# Fitting an antibody Fv to a helical face of ribosomal protein L22

This site on bacterial 50S ribosomal protein L22 poses a mixed chemical problem. Its helices present small nonpolar side chains right beside long, flexible lysines and arginines, so a binder has to cover the greasy parts while leaving each charge a partner or access to water.

The structures here are models, and every statement about binding is predicted from them rather than measured.

Target sequence: MESFAYQKYLRISSKKLVRLVSPLRGTSVEEALAAMQQLPSPHTNLVAKAIKSAYANLKVKKEEDISEKDAIIKSVIVEQSFRLKRLNPRARGRRDIIHRRFSHLKCVVTDEVSSNR

Starting Fv: VH: EVQLQESGPSLVKPSQTLSLTCSVTGDSITDGLWSWIRKFPGNKLEYMGYIFLVIITQYHPSLKSRISITRDTSKNQYYLQLNSVTTEDTATYYCASDNLEVWGAGTTVTVSS VL: DIVLTQSPATLSVTPGDSVSLSCRASQSVSFILHWYQQKSHESPRLLIKYISDRDSGIPSRFSGSGSGTDFTLSINSVETEDFGMYFCQQDYNFPYTFGGGTKLEIK

Predicted starting complex, target first:
């Protein structure tokens, strides 16, 4: 059984976010949260929030309390989002284009145990 | 400037354990992701695994039963241990920093009787 | 495992030529694709990270492009020091993988 959380429009570059989350695949929620506490990055709270949300959703879907040790991060996917706030029709001498850097983070958590145990 | 240097035996007998050390200068290994990569004869590169904080390790699935990556932050070193080696483990072994931006010089290890 | 297929396997050029090296992934690696150079008897050297970002100290004649599954390393006006092996690498999904390489050699 698995569940997920999407965290959209995070004010962090996709490259910085990838560096934080890429080592977490295949770890337990417990290990991943502990790792986020040890890192000096100001963005670790964004990652921890996504993990906690996915884990909470798994508990709701299972209708039972599952240990953080038994919940495994199946995948973490970082998407770069580019959003134009406004694009005015082109008029003589006037154009308004707004570019913002955001990232999306999808965290998938599962209770399934690897056969390699 | 960050620098990595591999050390260890150049010759290992089959069925023995290969042990390599990566010594890191110019940066602390405490907060980073630290990798081992090997290059086989024929220019094939294989990402063997990493250690991220002492808590998290990841190993290539083909090596998972016999590989260990550990660290000693007081020496600013991290280690590769590969058990039960065969001639197929003959390769040049590299340690590499977070994001593979800095590589050691490499050490060639031959597995032979 | 994500397989990275590089083509051509060997590329023979004269200094001053401009070239493109291809890397194709067996499934999407998003933007998480990097390029390395390895000369004889040297360690791999990071050239381009995240498709198009040159690493510090990399000459502007090197550029990267692509998305998803198809990626290109371009070298404008090849210099004699550029001959060697070139590898693409993904760290989107574990196990992380390298391409088989392209050898750039003098014609």
């Amino acid at each position: 059984m698995e569940s997920f959380a999407y965290q959209k429009y995070l004010r962090i570059s996709s490259k910085k976010l990838v560096r934080l989350v890429s080592p977490l695949r295949g770890t337990s929620v417990e290990e991943a949260l502990a790792a986020m506490q040890q890192l000096p990055s100001p963005h670790t709270n964004l990652v921890a929030k996504a993990i906690k949300s996915a884990y909470a959703n798994l508990k709701v879907k299972k209708e039972e309390d599952i240990s953080e040790k038994d919940a495994i991060i199946k995948s973490v996917i970082v998407e770069q989002s580019f959003r134009l706030k406004r694009l005015n029709p082109r008029a003589r001498g006037r154009r308004d284009i707004i570019h913002r850097r955001f990232s999306h983070l999808k965290c998938v958590v599962t209770d399934e145990v690897s056969s390699n145990r | 400037e960050v620098q990595l240097q591999e050390s260890g035996p150049s010759l290992v007998k089959p069925s023995q354990t290969l042990s390599l050390t990566c010594s890191v200068t110019g940066d602390s290994i405490t907060d980073g992701l630290w990798s081992w990569i090997r290059k086989f004869p024929g220019n094939k590169l294989e990402y063997m695994g990493y250690i991220f904080l002492v808590i998290i390790t990841q190993y290539h699935p083909s090596l998972k039963s016999r590989i260990s990556i550990t660290r000693d932050t007081s020496k600013n070193q991290y280690y590769l241990q590969l058990n039960s080696v065969t001639t197929e483990d003959t390769a040049t072994y590299y340690c590499a920093s977070d994001n593979l931006e800095v590589w050691g010089a490499g050490t060639t290890v031959t597995v032979s009787s | 495992d994500i397989v990275l297929t590089q083509s051509p396997a060997t590329l023979s050029v004269t200094p001053g030529d401009s070239v493109s090296l291809s890397c194709r992934a067996s499934q999407s690696v998003s933007f998480i694709l990097h390029w390395y150079q390895q000369k004889s008897h040297e360690s791999p050297r990071l050239l381009i990270k995240y498709i198009s970002d040159r690493d510090s100290g990399i000459p502007s004649r090197f550029s990267g492009s692509g998305s998803g599954t198809d990626f290109t390393l371009s070298i404008n006006s090849v210099e004699t020091e550029d001959f060697g092996m070139y590898f693409c690498q993904q760290d989107y999904n574990f196990p992380y993988t390298f391409g088989g390489g392209t050898k750039l050699e003098i014609k």

Numbering runs sequentially along each chain. Antibody residues are labeled heavy or light, and each mutant is built on and compared with the template, the best design so far.

## 1. Heavy Y50→K and heavy I56→R

In CDR-H2, heavy Y50 lies against target P23 and hydrogen-bonds to its backbone, while heavy I56 rests on target T27. Computed binding goes down sharply, and the template stays.

The mutant has no reliable modeled arrangement, so its contacts are unknown. Two positive charges may suit this largely uncharged patch poorly, but their effects can't be separated.

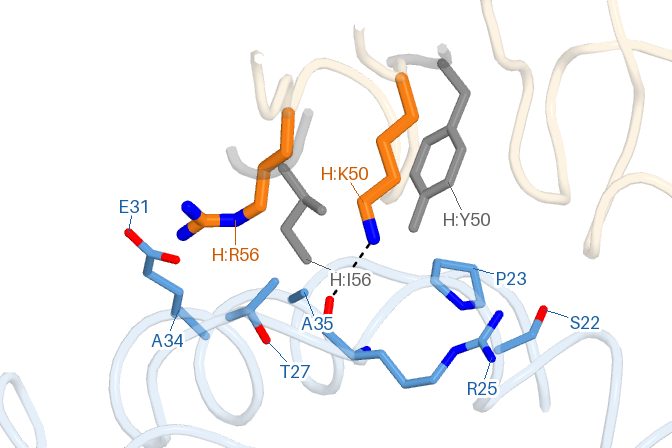
Heavy Y50→K and I56→R near target P23, R25 and T27, with old side chains gray, new ones orange and target residues blue. Throughout, dashed lines are the polar contacts of just the one model drawn; some don't hold up in repeat predictions, and the text doesn't count them.

## 2. Heavy V54→L

Heavy V54, also in CDR-H2, has no consistent contact with the target. Leucine is predicted to stabilize the complex and joins the template.

It only grazes target Q38, but other contacts shift: heavy F52 trades target L39 for L20 and L24, and heavy D31 picks up target L39. The benefit may come from how the loop settles.

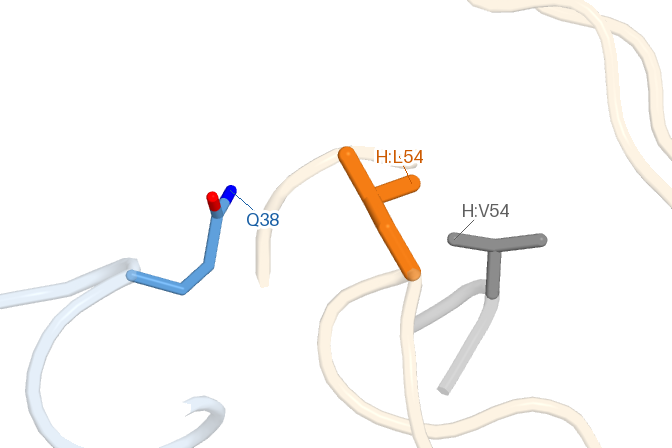
Heavy V54→L beside target Q38.

## 3. Heavy L53→M and heavy I55→V

Heavy L53 covers target A35 and L39, and heavy I55 touches target A34. The pair of edits is expected to enhance affinity, and both are carried forward.

The methionine meets target A35 and Q38, the valine spans target A34 and A35, and heavy F52 also reaches target A35. A flexible side chain and a smaller neighbor plausibly fit closer around these alanines, though neither edit can claim the credit alone.

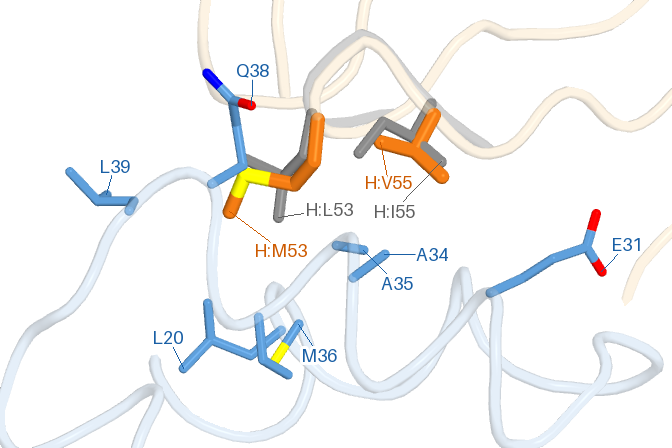
Heavy L53→M and I55→V with target A34, A35, Q38 and L39.

## 4. Heavy E101→Y and light F31→S

Heavy E101 in CDR-H3 forms a salt bridge with target R19, and light F31 in CDR-L1 sits on target S14 and V18. The edits are predicted to destabilize the complex severely and are dropped.

No dependable structure emerges. Losing the charge pair, the aromatic cover or both could be responsible.

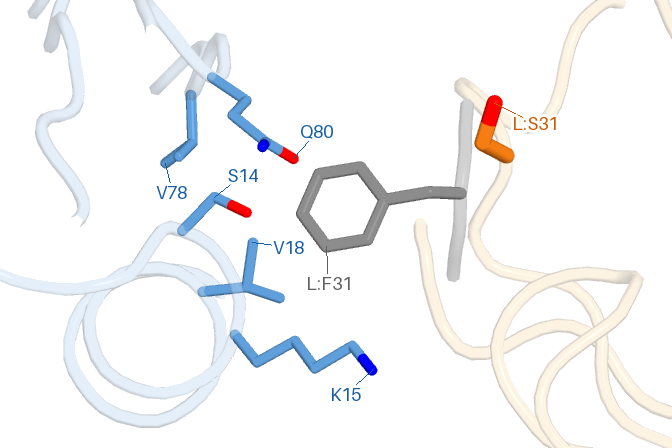
Light F31→S near target S14, K15 and V18.

## 5. Light I32→N

Light I32 in CDR-L1 makes a nonpolar contact with target V18. With asparagine, computed binding goes down steeply, so isoleucine stays.

The new side chain only brushes target V18 and S22. An amide is costly to pull out of water, and a valine side chain offers no hydrogen bond in return, which probably explains the loss. Heavy F52 also loses contact with target A35.

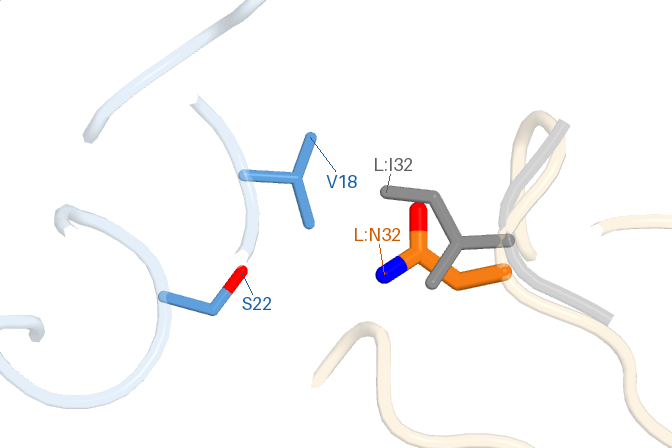
Light I32→N beside target V18 and S22.

## 6. Heavy I56→M and light Y50→W

Heavy I56 now nestles among target T27, E31 and A35, while light Y50 in CDR-L2 lies along target K15. This combination is expected to reduce affinity greatly and is not kept.

Its placement on the target is too uncertain to read. Both edits preserve broad chemical character, so shape may matter at one or both positions.

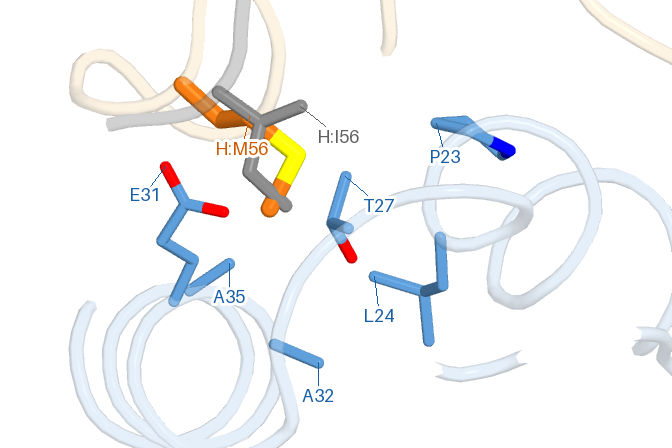
Heavy I56→M among target T27, E31 and A35.

## 7. Light S30→A and light Y96→H

Light S30 in CDR-L1 has no regular target partner, and light Y96 in CDR-L3 skims target S22 and P23. Computed binding goes down, leaving the template unchanged.

Neither new residue holds a target contact. Tyrosine may fill useful space, but such faint contacts don't really explain the result.

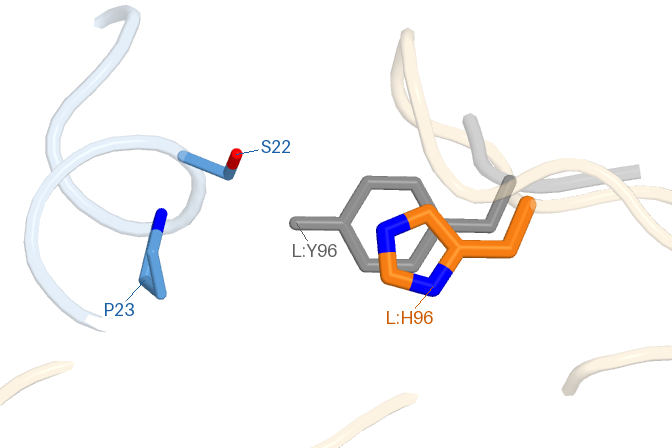
Light Y96→H near target S22 and P23.

## 8. Heavy D31→T

Heavy D31 in CDR-H1 leans on target L39. Computed binding goes up with threonine, which enters the template.

It keeps that contact and adds target Q38. A neutral side chain bearing a methyl group is probably a better neighbor for leucine than a carboxylate is.

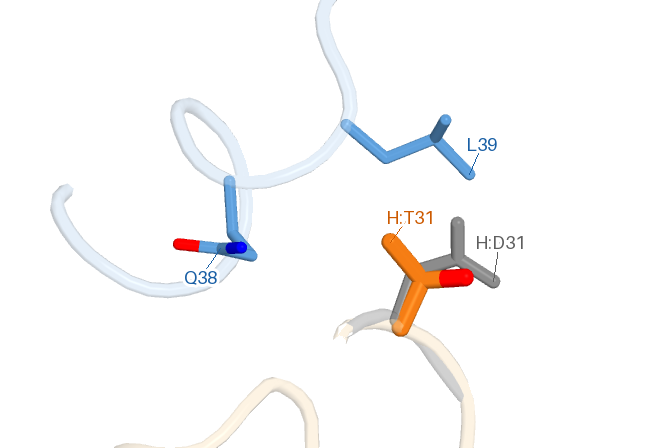
Heavy D31→T beside target Q38 and L39.

## 9. Light N93→A

Light N93 in CDR-L3 hydrogen-bonds to target R25. Predicted affinity is about the same with alanine, and the template retains asparagine.

Only a glancing contact with target R25 remains. The lost bond seems to add little, perhaps because water satisfies the arginine just as well.

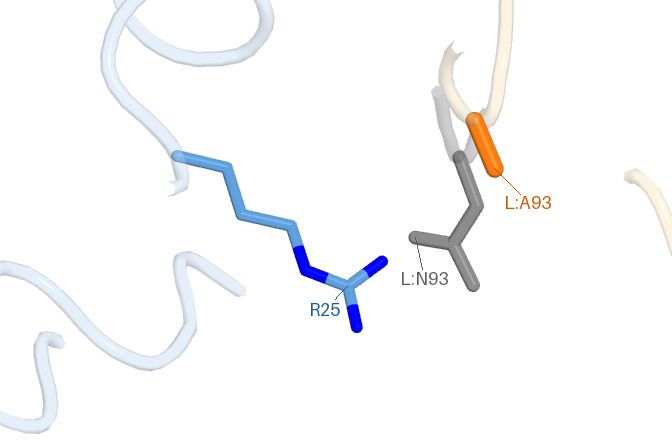
Light N93→A next to target R25.

## 10. Light D91→G

Light D91 in CDR-L3 has only marginal contact with target S22. Computed binding hardly moves, and the edit is set aside.

Glycine's contact with that serine is equally faint, suggesting that the carboxylate contributes little.

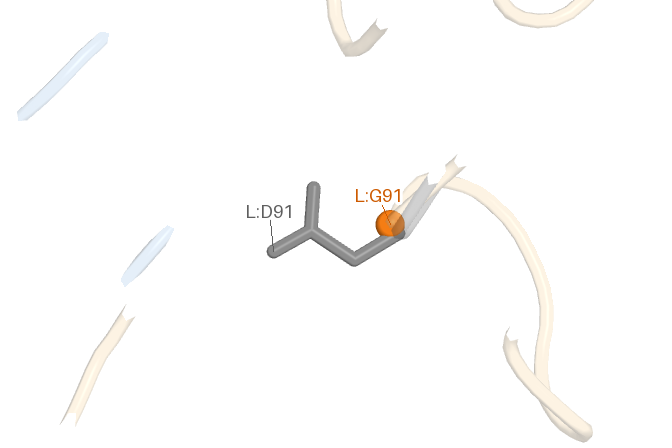
Light D91→G, with no target residue close enough to draw.

## 11. Heavy I56→V and light Y50→I

Heavy I56 presses against target T27 and E31, and light Y50 against target K15. A large destabilization of the complex is predicted, so neither edit survives.

Valine just reaches target P23, T27, E31 and A35, and isoleucine only skirts target K15 and Q80. Light F31 exchanges target K15 for V78. Heavy D98 gains packing and heavy E101 a salt bridge with target R19, but these apparently can't offset a looser fit at one or both edited sites.

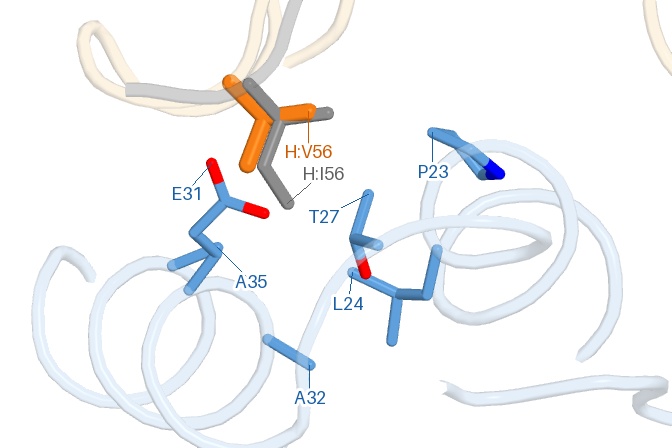
Heavy I56→V among target P23, T27, E31 and A35.

## 12. Heavy L33→M and light Y50→A

Heavy L33 in CDR-H1 contacts target P23, and light Y50 flanks target K15. Together the edits are expected to reduce affinity substantially, and the template stands.

Both new residues keep those partners, and heavy E101 gains a salt bridge with target R19, so the contacts don't account for the drop. Alanine may cover much less of the lysine than a ring does, but methionine could also be at fault.

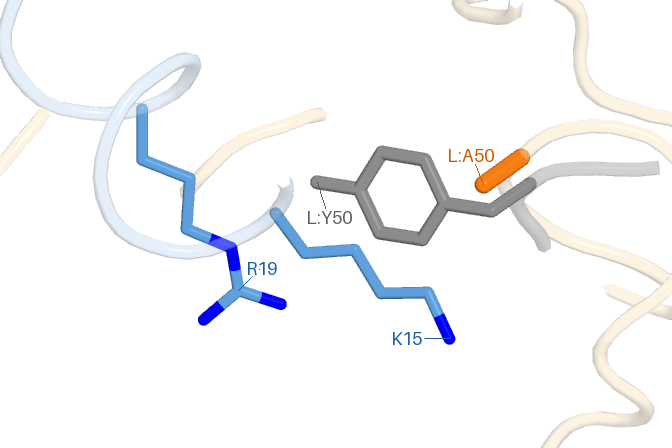
Light Y50→A with target K15 and R19.

## 13. Heavy L54→G

Heavy L54 lightly touches target Q38. Removing its side chain leaves computed binding essentially level, and leucine is retained.

Glycine has no lasting contact. Heavy V55 picks up target Q38, while heavy T30 loses its backbone hydrogen bond to it. Since glycine does about as well as leucine, the gain in mutant 2 may reflect removal of a β-branched valine that constrains the loop.

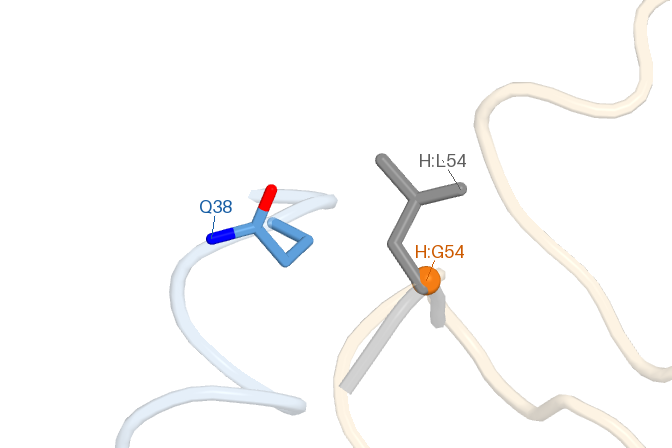
Heavy L54→G beside target Q38.

## 14. Light Y92→F

Light Y92 in CDR-L3 now only grazes target S22. The complex is predicted to be about as stable without the hydroxyl, and the edit isn't adopted.

Phenylalanine makes no persistent contact, and light F31 slips off target K15. The hydroxyl appears dispensable.

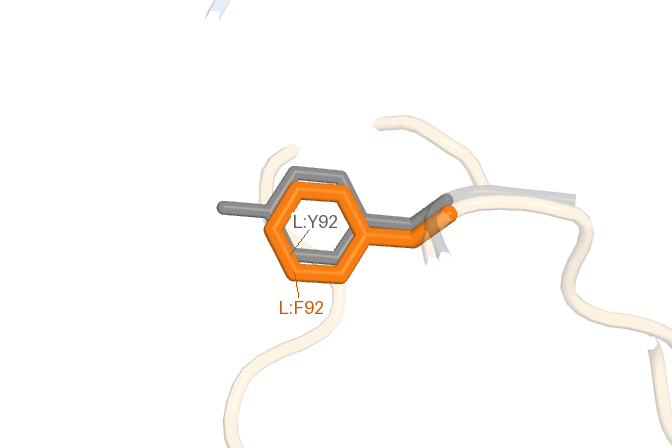
Light Y92→F, with no target residue within drawing range.

## 15. Heavy I56→P

Heavy I56 sits against target T27 and E31. Proline sends computed binding far down and is discarded.

There is no trustworthy bound structure to inspect. Proline changes the packing surface, removes the backbone NH and restricts the loop, and any of these could disrupt CDR-H2.

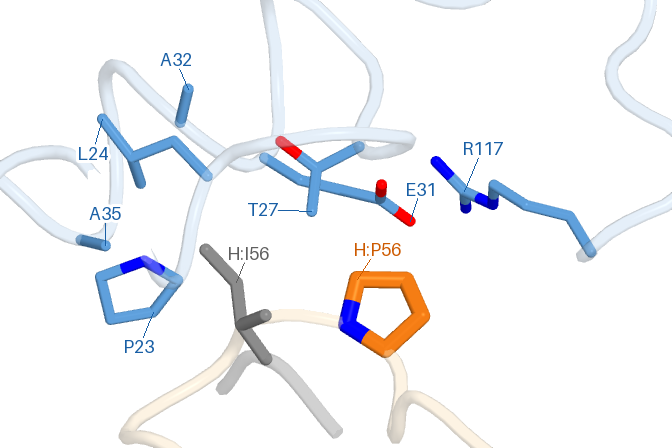
Heavy I56→P near target T27, E31 and A35.

## 16. Heavy F52→Y and light Y96→L

Heavy F52 is surrounded by target L20, P23, L24, A35 and M36, while light Y96 brushes target S22 and P23. Expected affinity is roughly unchanged, so the template stays.

The new tyrosine hydrogen-bonds to the backbone of target L20 and still contacts target P23, L24 and M36. The leucine finds no steady partner. The bond may merely repay the cost of burying a hydroxyl, or the two edits may cancel.

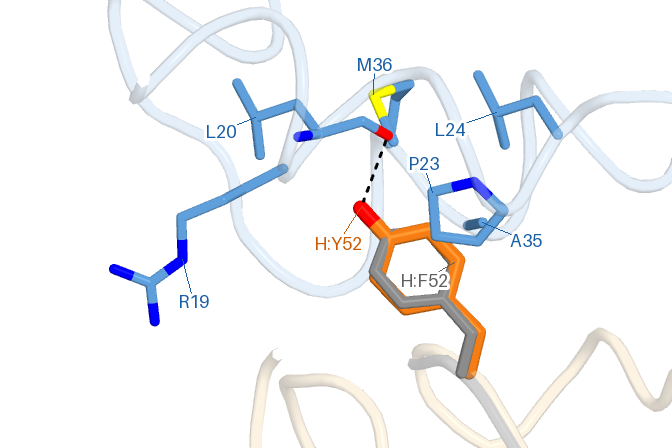
Heavy F52→Y among target L20, P23, L24 and M36.

## The final design and what the target wants

The best design is mutant 8, which carries heavy D31→T, L53→M, V54→L and I55→V. Its computed binding is far above the start's, and its interface is modeled with confidence.

Final Fv: VH: EVQLQESGPSLVKPSQTLSLTCSVTGDSITTGLWSWIRKFPGNKLEYMGYIFMLVITQYHPSLKSRISITRDTSKNQYYLQLNSVTTEDTATYYCASDNLEVWGAGTTVTVSS VL: DIVLTQSPATLSVTPGDSVSLSCRASQSVSFILHWYQQKSHESPRLLIKYISDRDSGIPSRFSGSGSGTDFTLSINSVETEDFGMYFCQQDYNFPYTFGGGTKLEIK

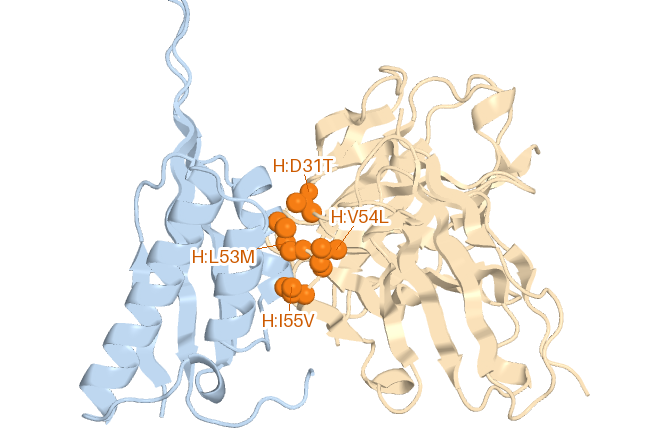
The whole final complex, with the target pale blue, the Fv pale orange and side chains that differ from the start as orange spheres.

The predictions favor a nonpolar heavy-chain center: an aromatic ring at heavy 52 among target L20, P23, L24 and M36, heavy L33 and Y50 on target P23, and heavy I56 against target T27 and E31. Along target A34 to L39, they prefer neutral threonine at heavy 31 and the heavy M53 and V55 pairing, with leucine or glycine over valine at heavy 54.

On the light chain, they favor hydrophobic I32 on target V18, with light F31 alongside. The target's basic residues have acidic partners in the model: heavy D98 for target R19, and light D53, next to the ring of light Y50, for target K15. Light 91, 92 and 93 each tolerate the one replacement tried.

The clearest things to avoid are polar asparagine at light 32 and proline at heavy 56. Every other mutant that alters heavy I56 or light Y50 also shows a large predicted loss, though always with two edits at once, so keeping both residues is the cautious choice.